# Nanobody variants against a phosphate ABC transporter ATP-binding protein

Target, the phosphate ABC transporter ATP-binding protein from Actinomycetota: MAHPSDRAGPRHADGPVFTFTGVGVRRAQRWTLRAVTAEVPGTGVTAVVGPSGAGKTTLLRLCNRLDVPDAGVVSFRGHDVAALDPLRLRRQVGMVFQRPTVFGGTVRDNLLVARPGAAEEDLVGALRGVAVGPELLDQPAGQLSGGEAQRVCLARTLITEPEVLLLDEPTSALDAGARMAFERLVAELVRRGLPALWVTHDLDQLHRVADHVLVVAAGQLLHAGPAAALSDQPDVLALLRSGTGDHEVRTDGATAREQGRKQP

Starting nanobody, numbered sequentially: QVQLVESGGGLVQPGGSLRLSCAASGFTSSESFMTWVRQAPGKGPEWIAVITPDGLTERTDSTKGRFTISRDNAKNTLYLQMTSLKPEDTALYYCAKRDTNRYGYSYRGPGTQVTVSS

Backbone model:
């Protein structure tokens, strides 16, 4: 039997999974995020893109209270995250970090941290759900390849049966084959009703995975909408291409940057 | 109330230069994404340039570097410096403030006409 990991009831699919209302975050006298108002749809993949330092990771971390806002409100399914039980929120809002965060001990130990009462069949099912064989259960987690470690971290996140995934550049350290495999795993989860919020700097990845996009620049929301419609936003695309941080040179003109720097 | 008013257009010979101005009121333009857009007769709008709150600028390739966006924060005014003007640059030019909660621009001015003709 295929994993019938259907969510408990579809009542969570009717509205946005996250809402940001006038959200601000300050770091050392500077607003890392400023007056961000946005919604994350309750279905599909929402990509978060923007120039380096624009506040993308901060926006993600507000969703599970790894960061807290200095202004405004972040809501999870209509409830202010500040008013929710943090331990319960962490189980409902699953997070996968850029670098695998395996704990000491075995793969089994890692899964049991997330779900201490899990039966053997639950552990096996969690690994199968990320295309990892059960023979890895008793392997030391520190001996995993980067791709295996990231899949184990995903399985550890999924075993709590979260209502949404937060993905913080989850494939940036993976080779192309492992990246595509991870993208396919997440796509399958999303088809089964698990929405995802996916931070990436890779515009090709955005085009492969995203249904909706949030573009953050200078700590503010520059654009929000269907990912397919991003081509209709040439100013947004120009800013994304210049600020991806992958050494893509479009104009490379000192004139453009000098004119920006001459602004008071 | 947000208001944008463009000026500086007019009739100019090919090869000439103009500087367009966009006076902003009702908001602080240096805290917004501001753009220049043009619309030639019978054509759809064409994005020209954008400036971010941090002062980073980008421009469309179609003008081949002849147009430069800038801003004077003390005057709350946006500029478009145009050089080496060509007849195909004939259009209504307007500035716009991006609507961060919608696709596209939240406010635009009425525009200023630029006509390049010998």
């Amino acid at each position: 039997m295929a994993h019938p990991s259907d969510r408990a009831g579809p009542r969570h699919a009717d509205g946005p999974v996250f809402t940001f209302t006038g959200v601000g975050v300050r770091r050392a006298q500077r607003w890392t995020l400023r007056a961000v108002t946005a919604e994350v749809p309750g279905t599909g993949v929402t990509a978060v893109v923007g120039p380096s330092g624009a506040g993308k990771t901060t926006l993600l971390r507000l969703c599970n209270r790894l960061d807290v806002p200095d202004a405004g409100v972040v809501s999870f399914r209509g409830h202010d995250v500040a008013a929710l039980d943090p331990l319960r929120l962490r189980r409902q809002v699953g997070m996968v970090f850029q670098r695998p965060t395996v704990f000491g001990g075995t793969v089994r130990d890692n899964l049991l941290v997330a779900r201490p009462g899990a039966a053997e069949e639950d552990l096996v099912g969690a690994l199968r759900g990320v295309a990892v064989g059960p023979e890895l259960l008793d392997q030391p987690a520190g001996q995993l390849s980067g791709g295996e470690a990231q899949r184990v971290c995903l399985a550890r996140t999924l075993i709590t049966e979260p209502e949404v995934l937060l993905l913080d550049e989850p494939t940036s350290a993976l080779d192309a084959g492992a990246r595509m495999a991870f993208e396919r795993l997440v796509a399958e989860l999303v088809r089964r009703g698990l929405p995802a919020l996916w931070v990436t700097h890779d515009l090709d990845q955005l085009h492969r995975v995203a249904d909706h996009v949030l573009v953050v620049a200078a700590g503010q929301l520059l654009h929000a909408g269907p990912a397919a419609a991003l081509s209709d936003q040439p100013d947004v695309l120009a800013l994304l291409r210049s600020g991806t941080g992958d050494h893509e040179v479009r104009t490379d003109g000192a004139t453009a940057r000098e004119q920006g720097r001459k602004q008071p | 109330q947000v208001q944008l008013v463009e000026s500086g257009g007019g009739l100019v010979q090919p090869g000439g230069s103009l500087r367009l101005s966009c006076a902003a009121s009702g908001f602080t333009s240096s805290e917004s994404f501001m753009t220049w857009v043009r619309q030639a007769p019978g054509k759809g709008p064409e994005w020209i340039a954008v400036i971010t709150p941090d002062g980073l600028t980008e421009r469309t390739d179609s003008t081949k570097g002849r147009f430069t966006i800038s801003r004077d924060n003390a005057k709350n005014t946006l500029y478009l410096q145009m050089t080496s003007l060509k007849p195909e640059d004939t259009a209504l030019y307007y500035c716009a403030k991006r609507d961060t909660n919608r696709y596209g621009y939240s406010y635009r001015g009425p525009g200023t006409q630029v006509t390049v003709s010998s």

All structures and binding outcomes here were computed, not measured.

## CDR1 and CDR2

The first mutant, F33M/V50N/G55Y, altered the starting nanobody, which served as the reference. F33 had rested on target A217, Q220 and L222, and V50 on target D235 and L239, while G55 had no stable partner. Predicted binding was far weaker. No reliable pose emerged, although loss of nonpolar packing was a plausible cause.

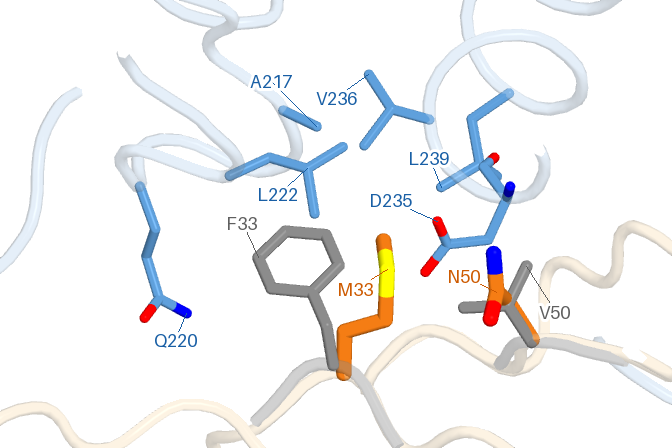
F33M and V50N overlaid on the reference pose near target L222, D235 and L239, with old side chains gray, new ones orange and target residues blue. The close-ups each come from a single predicted structure, whose polar contacts are dashed; only those that persist from model to model count as bonds in the text.

In E31Y/G55Y/E58R, E31 had formed a salt bridge with target R34, G55 had been free, and E58 had touched target A238, L239 and S242. The changes were predicted to strengthen binding, and this mutant became the reference. In a shifted pose, Y31 lay against target R34, Y55 reached target A256, and R58 hydrogen-bonded to the target backbone at A238 and R241. No single change could be credited.

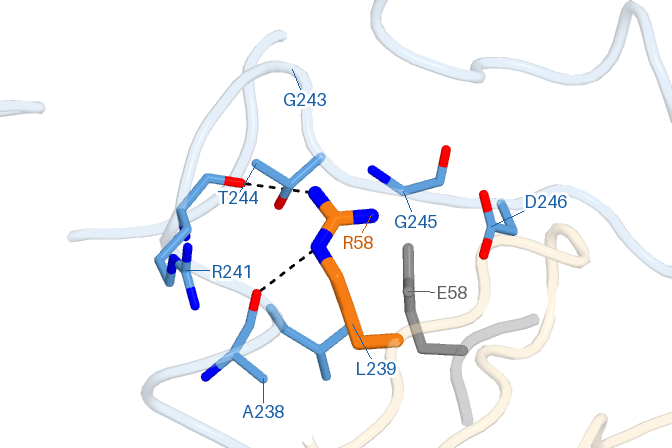
E58R beside target A238, L239 and R241.

V50N/Y55T/T57R replaced residues touching target D235 and L239, A256, and the D246 backbone, respectively. The predicted loss was large. N50 bonded to the target D235 backbone and R57 paired with target E248, but the binder moved and its T52 and L56 left target L239. The polar contacts apparently could not replace that packing.

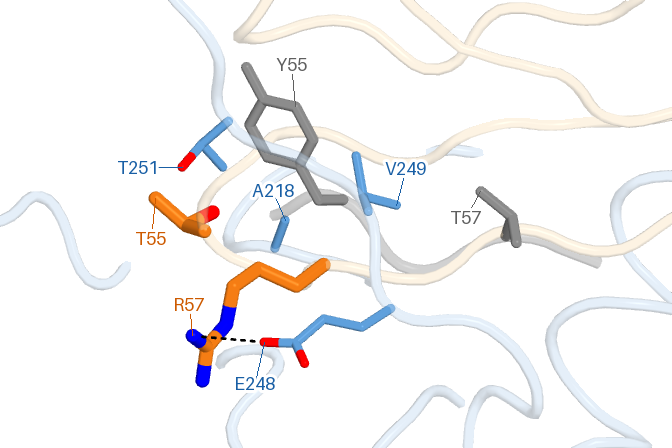
T57R and Y55T near target A218 and E248, with the reference overlaid on the new pose.

## CDR3 and the neighboring loops

Y31N/R58E/R98H altered the contacts with target R34 and A238 together with binder R98, which had touched target L222, hydrogen-bonded to Q233 and formed a salt bridge with D235. The mutant was far inferior by the score. It had no dependable pose, but removing two arginines near an acidic target residue may have contributed.

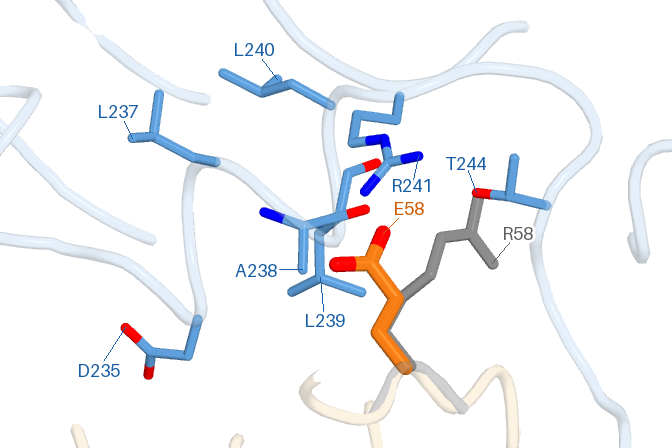
R58E overlaid on the reference pose near target D235, A238 and R241.

Y103N replaced a ring that had leaned on target A224. Predicted binding was stronger, and the change was carried forward. N103 lay against target H223 and hydrogen-bonded to it and to the A224 backbone. A compact amide seemed to suit this strand better than a bulky ring.

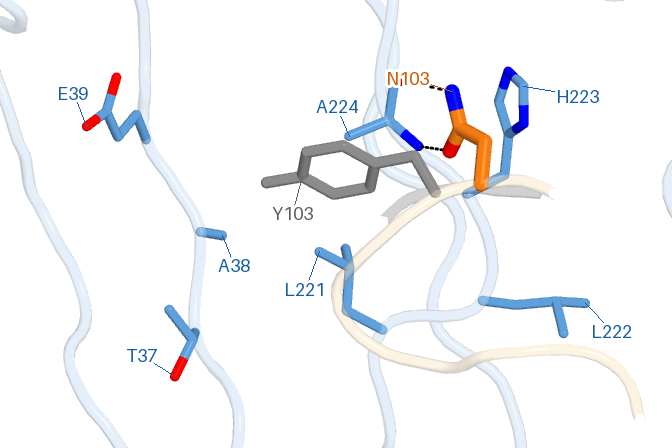
Y103N beside target H223 and A224.

P53T removed a proline resting on target A218. It was predicted to weaken binding. T53 only grazed target A218 and Q220, although binder F33 gained contacts. Proline's rigid ring probably helped shape the loop against the target.

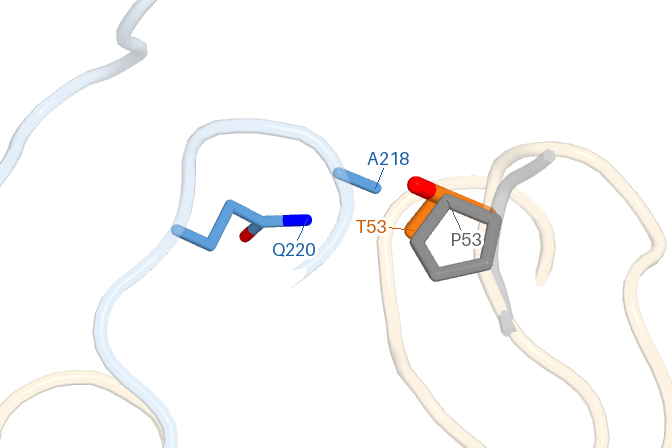
P53T beside target A218 and Q220.

In T57I/D99M/N101F, T57 had bonded to the target backbone at D246, and N101 at A35, T37 and L221, while D99 had brushed target L222. Predicted binding was much weaker. The pose moved, I57 scarcely reached target E248, and neither M99 nor F101 held a contact. Exchanging hydrogen-bonding side chains for nonpolar ones was the likely cost.

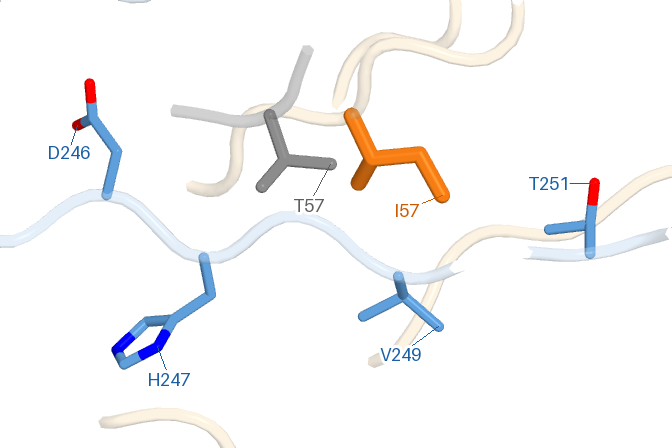
T57I near target D246 and H247.

## Around the target's P234–L239 helix

F33V/T35N/R58W changed the ring on target A217, Q220 and L222, a threonine just reaching target D235, and the arginine bonded to target A238 and R241. A large predicted loss followed. N35 and W58 hydrogen-bonded to target D235 and S242, respectively, but V33 kept only target L222, and binder V50, T52 and L56 all left target L239. The lost packing probably outweighed the new bonds.

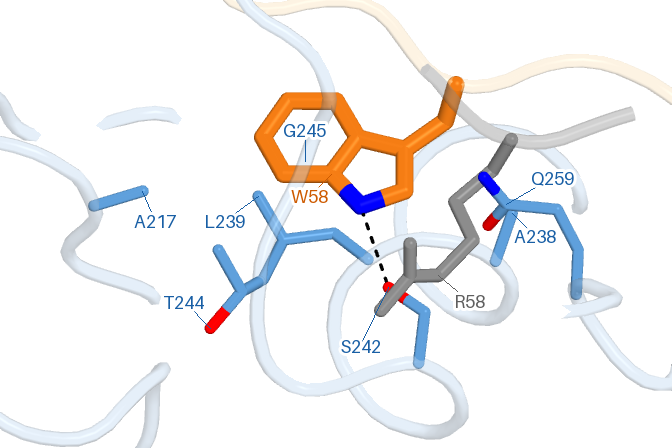
R58W beside target A238, L239 and S242.

V50L/R58Y/R98K replaced residues lying along this helix, against target D235, A238 and L239. The mutant was inferior by the score. L50 kept its partners and Y58 packed broadly, but without arginine's backbone bonds. K98 retained the salt bridge to target D235 and lost the bond to Q233. These missing bonds, or the departure of binder T52 and L56 from target L239, could explain the result.

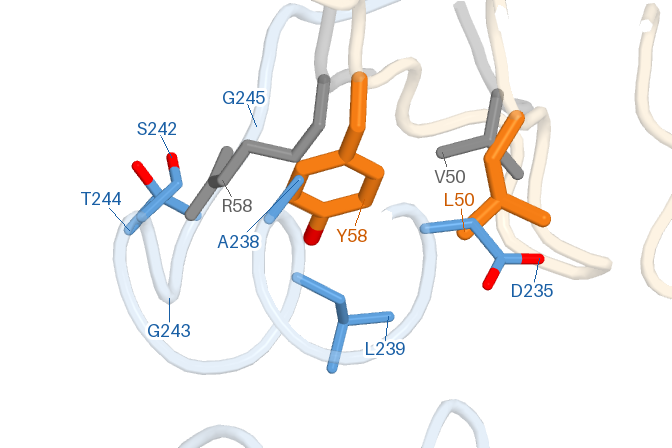
R58Y and V50L near target D235, A238 and L239.

In Y55G/T100F/Y105F, Y55 had contacted target E248 and R250, T100 had touched target Q220, and Y105 had hydrogen-bonded to target D235. The combination was predicted to be damaging. F100 settled on target L221, H223 and A224, whereas G55 and F105 had no lasting partners. Loss of the Y105 hydroxyl may have mattered, as may the lost bond between binder N101 and target A35.

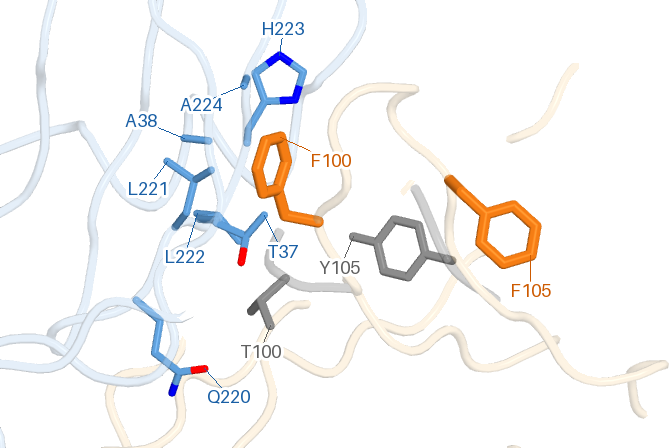
T100F and Y105F with target Q220, L221, H223 and A224.

D54T/Y55F/R58L altered a marginal contact with target A218 and H247, the tyrosine on target E248, and the arginine on target A238 and R241. Predicted binding was far weaker. T54 remained marginal, F55 was unengaged, and L58 touched target A238, L239 and S242. The shifted pose pulled binder V50 off the helix, a possible cause.

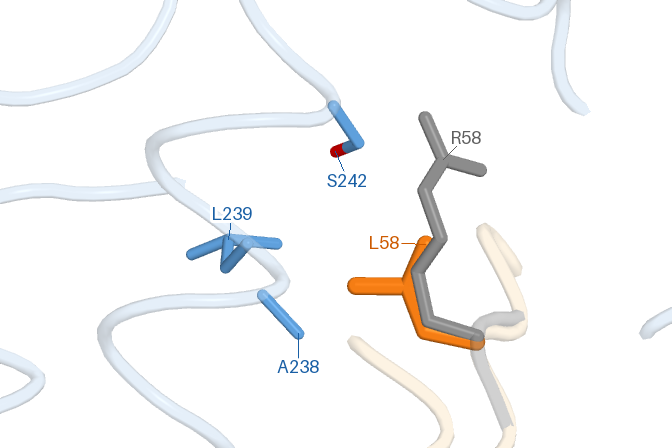
R58L near target A238, L239 and S242, with the reference overlaid on the new pose.

R58E alone replaced the arginine bonded to the target backbone at A238 and R241. It was predicted to weaken binding greatly. E58 hydrogen-bonded to target S242, but the binder shifted and its I51 and Y55 lost target E248. A negative charge probably sat poorly among the backbone carbonyls at the helix end.

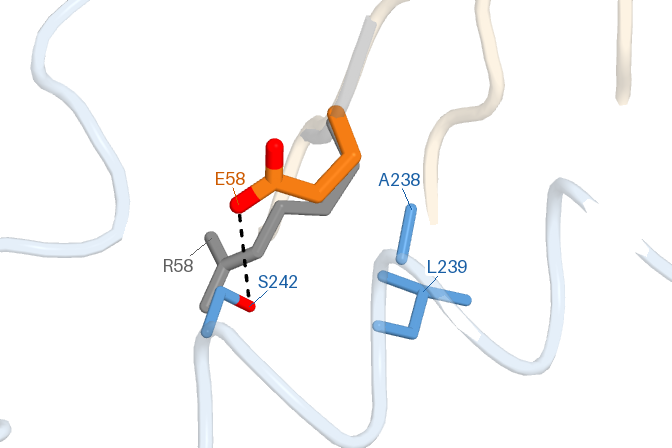
R58E beside target A238, L239 and S242, with the reference superimposed on the new pose.

## CDR2 and CDR3

In Y55G/L56G/N103S, Y55 had touched target E248 and R250, L56 had covered target P51, L239, G245 and H247, and N103 had bonded to target H223 and A224. The result was a predicted loss. Neither glycine held a contact, and S103 only skimmed the strand. Removing the leucine packing and the amide's bonds offered a likely explanation.

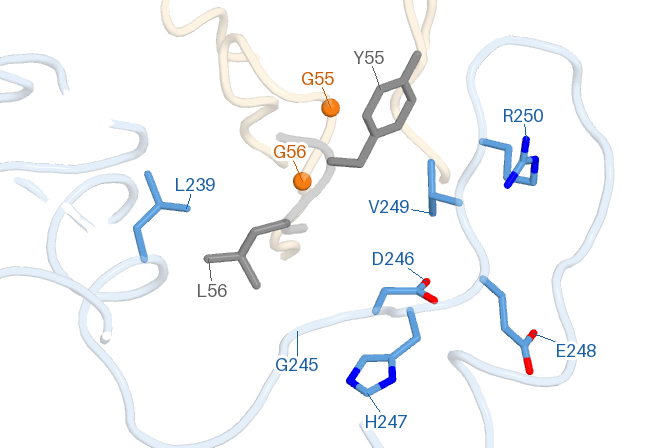
L56G and Y55G near target L239, H247, E248 and R250.

Y55G/R58A/D99N replaced the same tyrosine, the arginine bonded to target A238 and R241, and an aspartate grazing target L222. It was predicted to be advantageous and became the reference. In the shifted pose, G55 was free, A58 still touched target A238 and L239, N99 brushed target L221 and L222, and binder T100 gained target L221. These contacts did not readily explain the gain, but Y55 and R58 were evidently dispensable in this combination.

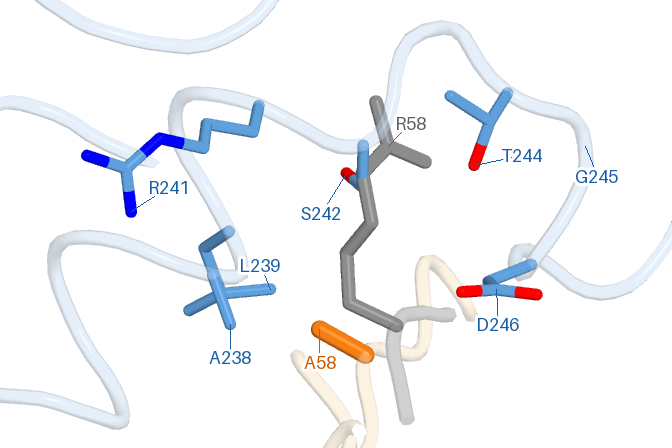
R58A beside target A238, L239 and R241.

T52I/P53L/R98Y changed the residues on target L239 and A218 and the arginine linking target L222, Q233 and D235. The mutant was far inferior by the score and could not be placed reliably. Crowding by larger CDR2 side chains or loss of the salt bridge may have been responsible.

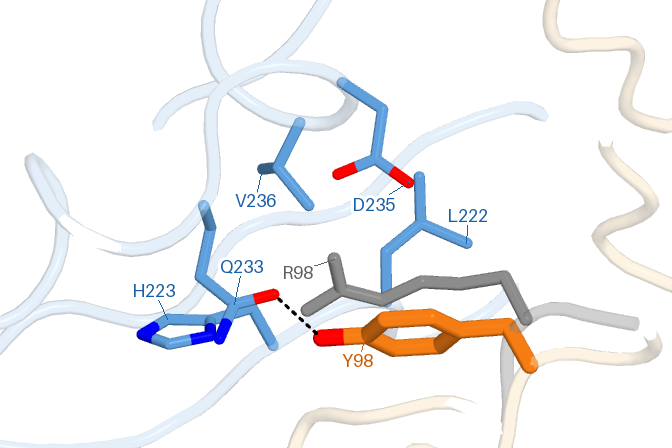
R98Y overlaid on the reference pose near target L222, Q233 and D235.

In P53M/L56Q/R59K, binder P53 had rested on target A218 and L56 on target P51 and L239, while R59 had no regular partner. Predicted binding was weaker. M53 touched target A218 and Q220, Q56 traded target L239 for a hydrogen bond to S242, and K59 hardly reached target A238. Binder Y31 also lost its contacts, suggesting a disturbance beyond CDR2.

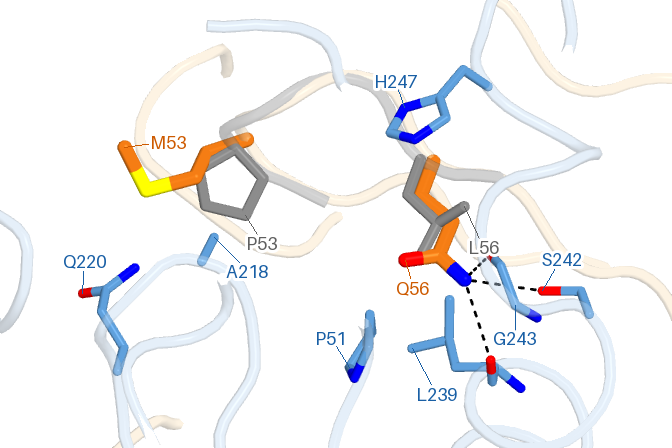
L56Q and P53M near target P51, A218, L239 and S242.

## The whole interface

The Y55G/R58A/D99N mutant ranked highest. It differed from the start by E31Y/E58A/D99N/Y103N, was far superior to it by the score, and had a confidently predicted interface.

Its sequence: QVQLVESGGGLVQPGGSLRLSCAASGFTSSYSFMTWVRQAPGKGPEWIAVITPDGLTARTDSTKGRFTISRDNAKNTLYLQMTSLKPEDTALYYCAKRNTNRNGYSYRGPGTQVTVSS

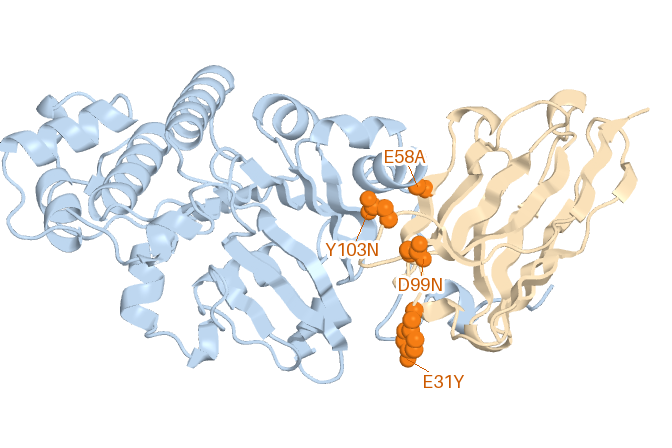
The final complex, with the target pale blue, the binder pale orange and side chains that differ from the start as orange spheres.

The predictions favored largely nonpolar packing at the center: aromatic F33 on target A217 and L222, rigid P53 on target A218, W47 against the helix, and V50, T52 and L56 around target L239. Polar CDR3 side chains completed the site, with R98 and Y105 engaging target D235 and the amides of N101 and N103 bonding to target strands. Of these residues, only P53 and N103 were supported by single changes.

At binder position 58, arginine was favored over glutamate, and small alanine sufficed in the best combination. Tryptophan, tyrosine and leucine there appeared only in inferior mutants. Overall, the predictions favored avoiding an acid at 58, keeping P53 and R98, and not trading the packing on target L239 for new polar contacts.